The target is a pyridoxamine 5'-phosphate oxidase family protein from Desulfonatronum.

Target sequence: MHDAIRALIQNEQSCVLATSQDNRPHTSLMGFAPSDLCTTFFMATYRNTNKFANLQTNPEVSLLLDDRGMQPEQDRRETKALTVHGRAEILEDPEQCRAVADSLRRRLPHLQDFLNGPDIAFIAVQAADFLLLQGPTEAIFETADPSDP

Starting minibinder sequence: QDFAAYFGREMTEEEFEEFKAYLKELFEEARKDPKISKQKLKSMEHLLGILEKNGKNSELAKFVYFIFMELLANQ

In silico complex, binder last:
Amino acid sequence: MHDAIRALIQNEQSCVLATSQDNRPHTSLMGFAPSDLCTTFFMATYRNTNKFANLQTNPEVSLLLDDRGMQPEQDRRETKALTVHGRAEILEDPEQCRAVADSLRRRLPHLQDFLNGPDIAFIAVQAADFLLLQGPTEAIFETADPSDP
Amino acid sequence: QDFAAYFGREMTEEEFEEFKAYLKELFEEARKDPKISKQKLKSMEHLLGILEKNGKNSELAKFVYFIFMELLANQ
Repeated sequence: MHDAIRALIQNEQSCVLATSQDNRPHTSLMGFAPSDLCTTFFMATYRNTNKFANLQTNPEVSLLLDDRGMQPEQDRRETKALTVHGRAEILEDPEQCRAVADSLRRRLPHLQDFLNGPDIAFIAVQAADFLLLQGPTEAIFETADPSDP
Repeated sequence: QDFAAYFGREMTEEEFEEFKAYLKELFEEARKDPKISKQKLKSMEHLLGILEKNGKNSELAKFVYFIFMELLANQ
């Protein structure tokens, strides 16, 4: 994985999740925790939401991460934006859910009460590919290694 | 009321109290709406409790606001 892609994933705590059903897209602001190799994105949501309903019938998703909040007045030409295409899985195994919840709590301590709440589901997004845009002209495209966790 | 501007910067204590009062009003109206499921109301109540427990925190308030509004948006 290109170092700039990994750095952006490791440094950012939230992303936009795009889900869809019947060609009708939905976007949500999500907190996430990445896997060690940055090829899986763990998230949590209430089951009673549009994004969860979409995921029950369509696992195809896209993520958008950027660092524009880190440099509000400096040089926006250095802003990086990452698009990730992948597939989401709703996690059912209690042991796996506990491990993901622990990872999310460590990464996002300000959300721990949310993660302990009623009707919370955990999801894992497996990345298929990455597109990093840096400034006005630089683009880096990378496919995820299918053997990575 | 436009609380989105506050989420890009630190809220004052007065702004935070106004934000909580606004969400509480929306919750009380949602409780009277028969179209809002009991499960959605439970999730909204949970979010209000998070704000009361944790106090002024702009990142948490932003997270709570967007989920709260998603739950209200007839889903």

All structures, and all judgments of whether a mutation strengthens, weakens or preserves binding, are computed rather than measured.

If we introduce methionine in place of Lys62 in the binder, we see looser predicted binding. The lysine, on helix 3, only grazes target Leu29, and the variant cannot be placed reliably on the target. So marginal a contact does not explain the loss, and the starting design remains the parent.

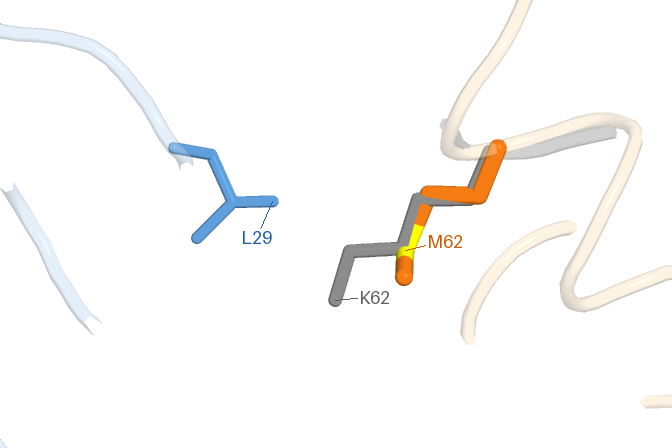
Methionine (orange) in place of binder Lys62 (gray), with target Leu29 in blue. The close-ups each come from a single predicted structure, whose polar contacts are dashed; some don't hold up in repeat predictions, and the text doesn't count them.

The next variant carries lysine in place of Glu59 and glutamine in place of Ile67, and the computed verdict is that binding is stabilized. Both sit on helix 3. Glu59 scarcely reaches target His110, whereas Lys59 rests against it and hydrogen-bonds to target Gln13. Gln67 trades the isoleucine's packing against target Tyr46 and Phe114 for a hydrogen bond to the backbone of target Leu29. Binder Asn74 also gains contacts with target Thr49 and Asn50. Neither mutation can be credited alone, and both pass into the new parent.

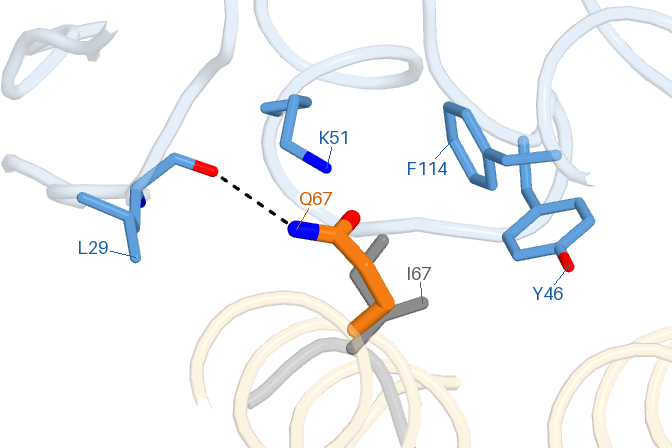
Glutamine in place of binder Ile67, with target Leu29, Tyr46, Lys51 and Phe114.

With valine in place of His46 and tyrosine in place of Leu71, predicted target engagement is greatly reduced relative to the parent. Binder His46, on helix 2, hydrogen-bonds to the target's Tyr46 and Asp113 backbone while lying against its Phe114, Gly117 and Pro118. Leu71, on helix 3, touches the same tyrosine. The variant yields no trustworthy bound structure and is dropped. Valine cannot supply the histidine's hydrogen bonds, and tyrosine may crowd the leucine's site, but their effects cannot be separated.

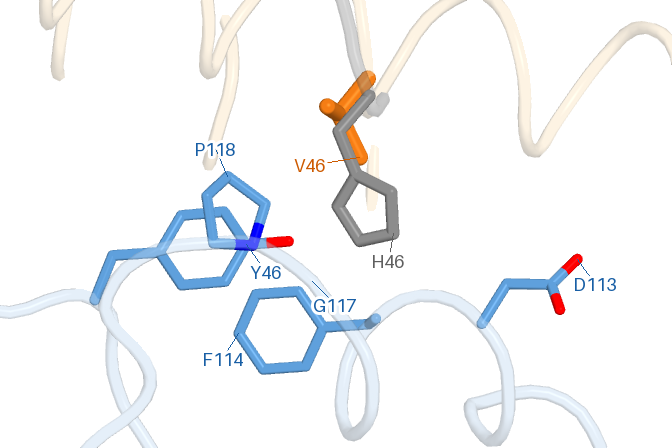
Valine in place of binder His46, with target Tyr46, Asp113, Phe114, Gly117 and Pro118.

Swapping in tyrosine in place of Phe66 is expected to leave an about equally good binder. Either ring leans from helix 3 onto target Leu29, and the added hydroxyl finds no hydrogen-bonding partner on the target. The parent keeps its phenylalanine.

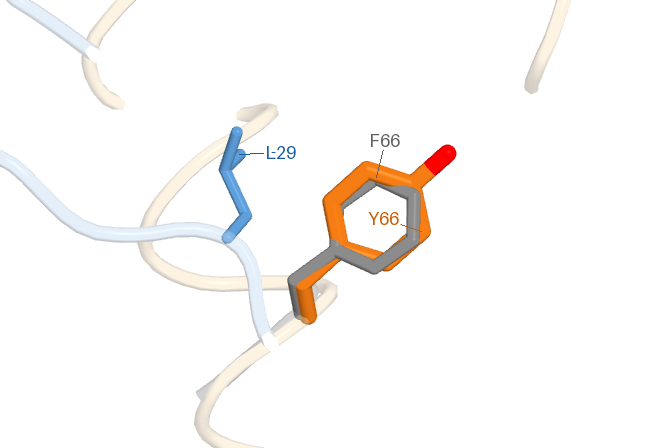
Tyrosine in place of binder Phe66, with target Leu29.

If we put glutamate in place of Lys42, predicted binding holds steady. Both side chains lie against target Pro118 from helix 2, which suggests that the sign of the charge matters little here. Contacts from binder Gln39 to target Asp119 and from binder Asn74 to target Thr49 lapse without evident cost. The mutation is not retained.

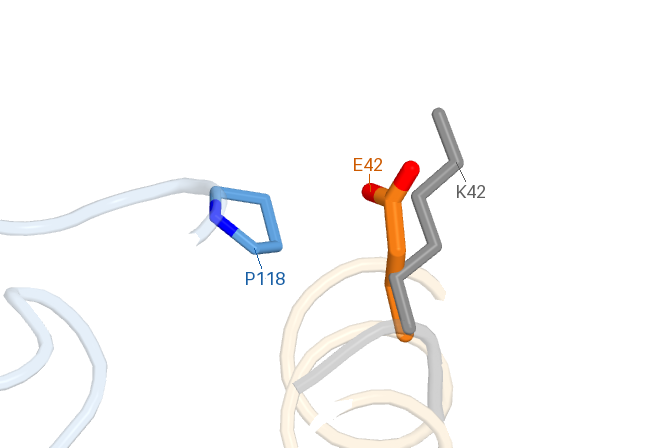
Glutamate in place of binder Lys42, with target Pro118.

For glutamine in place of Glu70, the computed verdict is that binding is destabilized. The glutamate, on helix 3, hydrogen-bonds to target His26 and forms a salt bridge with target Lys51. Glutamine instead touches the target's Ser28 and hydrogen-bonds to its Lys51 and Thr27 backbone. Since the two side chains are close in size, the likely cost is the lost charge pairing, and Glu70 stays.

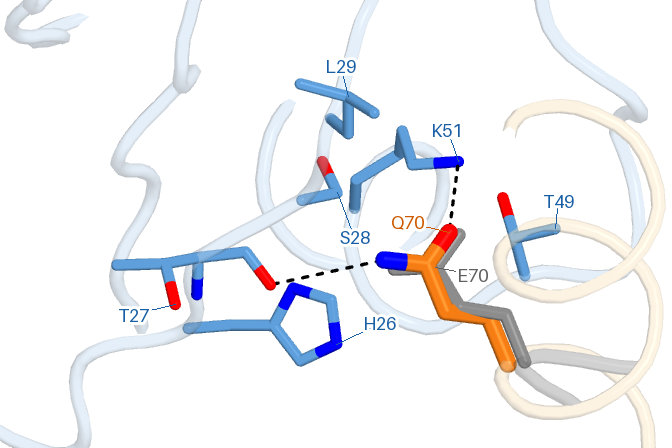
Glutamine in place of binder Glu70, with target His26, Thr27, Ser28 and Lys51 among the residues drawn.

The modelled effect of histidine in place of Gln39 is reduced engagement relative to the parent. The glutamine, on helix 2, sits against target Asp119, while histidine only brushes that residue and target Asn48. A rigid ring may follow this loop surface less well than a flexible side chain. The parent is unchanged.

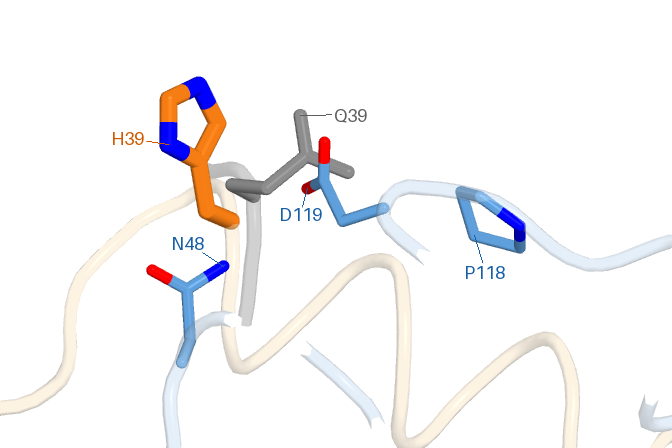
Histidine in place of binder Gln39, with target Asn48, Pro118 and Asp119.

Threonine in place of Phe63 is predicted to leave a much weaker binder. The phenylalanine extends from helix 3 onto a hydrophobic patch formed by target Leu111 and Phe114. Threonine, short and partly polar, probably cannot cover this patch, and no dependable binding arrangement emerges. Phe63 is kept.

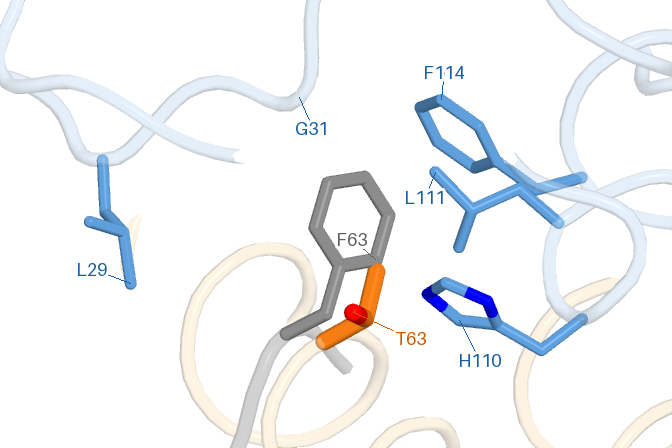
Threonine in place of binder Phe63, with target Leu29, Gly31, His110, Leu111 and Phe114.

If we introduce aspartate in place of Asn74, we see tighter predicted binding. This residue lies in the loop after helix 3. Aspartate preserves the packing against target Thr49 and Asn50 and the hydrogen bond to the latter, and adds a bond to the Asn50 backbone. A carboxylate is a strong acceptor for a backbone NH, which may account for the gain. Elsewhere, binder Gln39 meets target Asn48, and binder Lys62 leaves target Leu29. This variant becomes the parent.

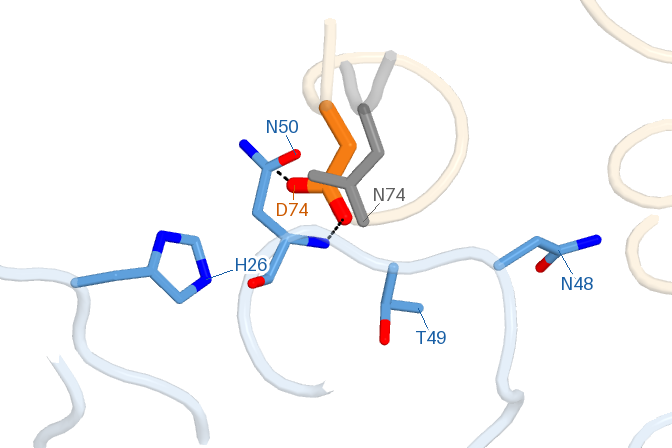
Aspartate in place of binder Asn74, with target His26, Asn48, Thr49 and Asn50.

Alanine in place of Glu70 is computed to be strongly destabilizing for binding. In the current parent, the glutamate hydrogen-bonds to target His26 and Ser28 and pairs with target Lys51, whereas alanine makes no lasting contact. On helix 2, binder Gln39 and Lys40 also lose interactions with target Asn48, and the binder's Ser43 backbone loses its bond to target Tyr46. Together with the glutamine variant, this suggests that both charge and reach matter, and Glu70 is again retained.

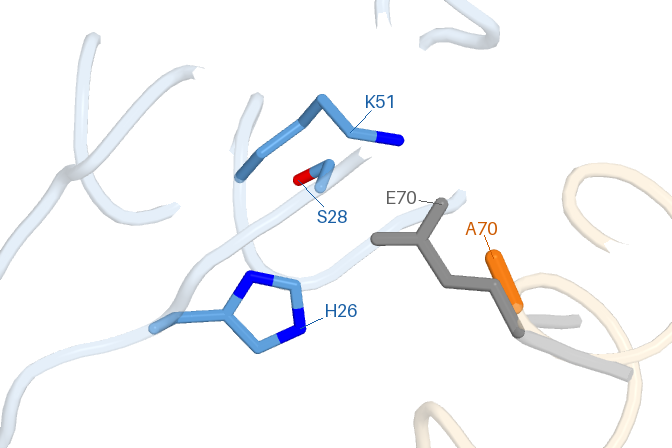
Alanine in place of binder Glu70, with target His26, Ser28 and Lys51.

With methionine in place of Phe63, predicted engagement falls far below that of the parent. Methionine still touches target Leu111 and Phe114, so the local contacts alone do not explain the drop. The same helix 2 interactions disappear as in the preceding variant, although binder Gln67 and Gln75 gain contacts with target Phe114 and Asn50, respectively. Since threonine also fares badly, the patch seems to need a broad aromatic ring, which the parent keeps.

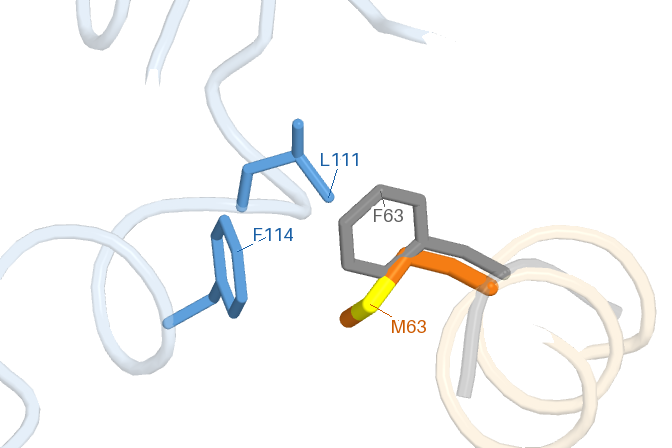
Methionine in place of binder Phe63, with target Leu111 and Phe114.

Swapping in methionine in place of His46 is expected to give a far weaker binder. Methionine still meets the target's Gly117 and Pro118, but loses its Phe114 and the hydrogen bonds to its Tyr46 and Asp113 backbone. The same interactions of binder Gln39, Lys40 and Ser43 vanish again, and new packing by binder Leu60, Lys62 and Glu70 does not compensate. Histidine probably suits this site because its flat ring can both donate and accept hydrogen bonds. The mutation is discarded.

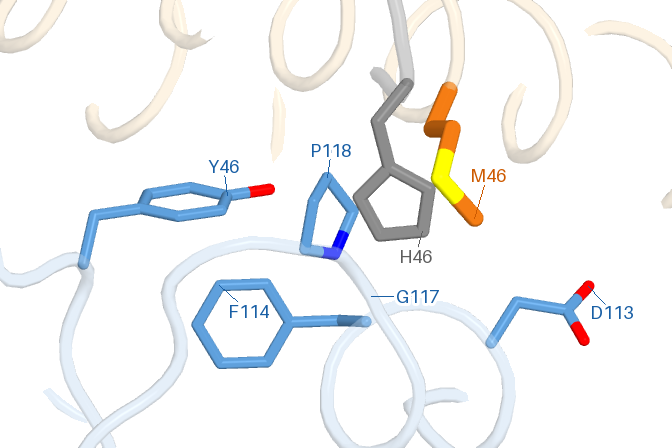
Methionine in place of binder His46, with target Tyr46, Asp113, Phe114, Gly117 and Pro118.

If we put asparagine in place of Ser43, predicted binding tightens. This helix 2 residue still lies against target Tyr46 and bonds to it through its own backbone, but now also touches and hydrogen-bonds to target Asp119. The longer side chain plausibly brings a donor within reach of that carboxylate, outweighing the lost contact between binder Lys42 and target Pro118. Asn43 is carried forward.

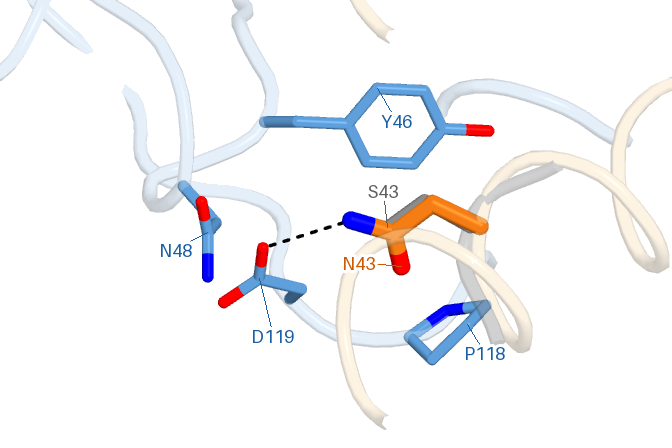
Asparagine in place of binder Ser43, with target Tyr46, Asn48, Pro118 and Asp119.

For methionine in place of Gln67, the computed verdict is neutral for binding. The hydrogen bond to the backbone of target Leu29 gives way to packing against target Tyr46 and Phe114, much as with the original isoleucine. The polar and hydrophobic options appear to be worth about the same, and the parent retains glutamine.

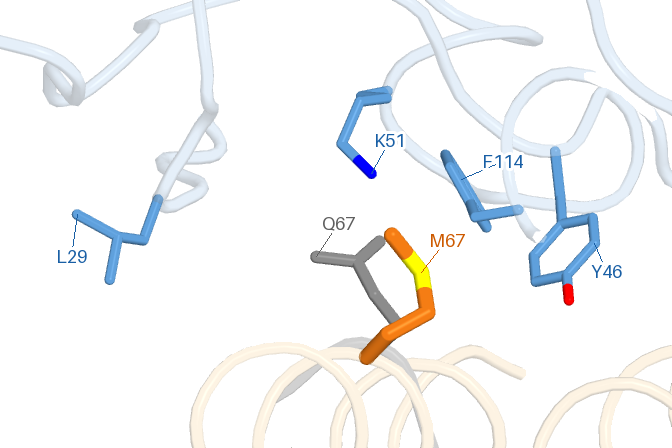
Methionine in place of binder Gln67, with target Leu29, Tyr46, Lys51 and Phe114.

The modelled effect of valine in place of Asn43, together with asparagine in place of Leu60, is sharply reduced engagement. No convincing complex is obtained. Valine cannot reproduce the hydrogen bond from Asn43 to target Asp119. Leu60, on helix 3, only skims target His110 and Leu111, but asparagine is a poor helix former and might unsettle the binder itself. Either mutation could be responsible, and neither is kept.

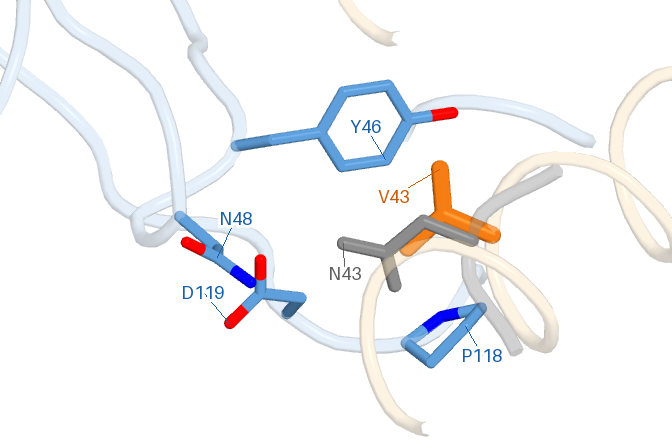
Valine in place of binder Asn43, with target Tyr46, Asn48, Pro118 and Asp119.

Glutamine in place of Lys59 is predicted to leave a comparably good binder. It makes the same hydrogen bond to target Gln13 and the same contact with target His110, so a positive charge seems unnecessary here. The parent keeps Lys59.

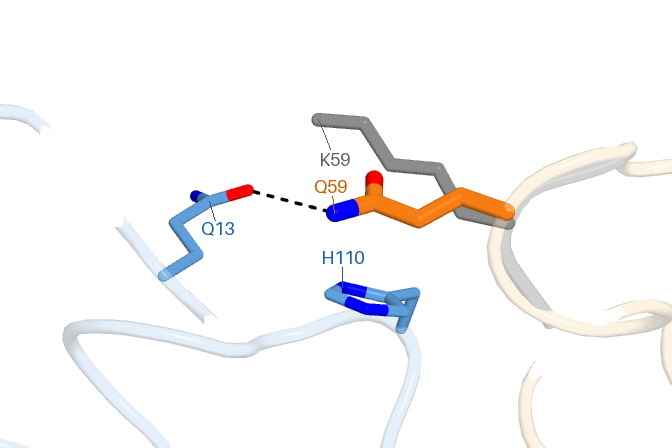
Glutamine in place of binder Lys59, with target Gln13 and His110.

The best design overall has asparagine in place of Ser43, lysine in place of Glu59, glutamine in place of Ile67 and aspartate in place of Asn74. It is predicted to bind far better than the starting design, and its interface is modelled with confidence.

Final sequence: QDFAAYFGREMTEEEFEEFKAYLKELFEEARKDPKISKQKLKNMEHLLGILEKNGKNSKLAKFVYFQFMELLADQ

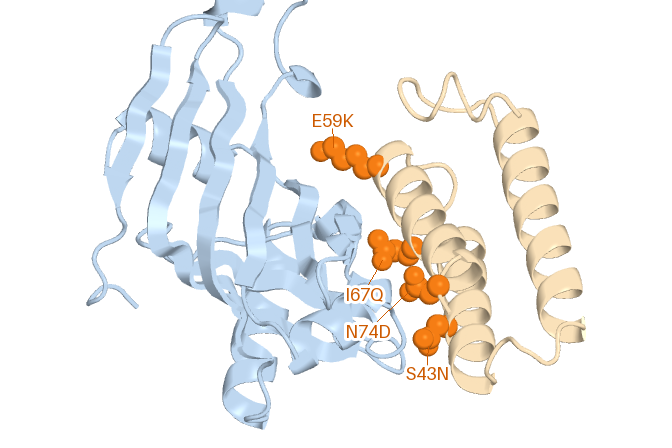
The final complex, with the target in pale blue, the binder in pale orange and the side chains that differ from the start as orange spheres.

The predictions favor a binder anchored by three side chains. Histidine at 46 hydrogen-bonds to the target's Tyr46 and Asp113 backbone, phenylalanine at 63 covers target Leu111 and Phe114, and glutamate at 70 pairs with target Lys51. Around these, they favor polar groups that reach the target's hydrogen-bonding partners: asparagine at 43 for target Asp119, and aspartate at 74 for target Asn50.

Other binder positions are more permissive, accepting lysine or glutamate at 42, lysine or glutamine at 59, phenylalanine or tyrosine at 66, and glutamine or methionine at 67. The predictions argue against histidine at 39, methionine at 62 and a neutral amide at 70. They argue most strongly against shortening Phe63 or Glu70, and against exchanging the ring of His46 or Phe63 for a flexible methionine.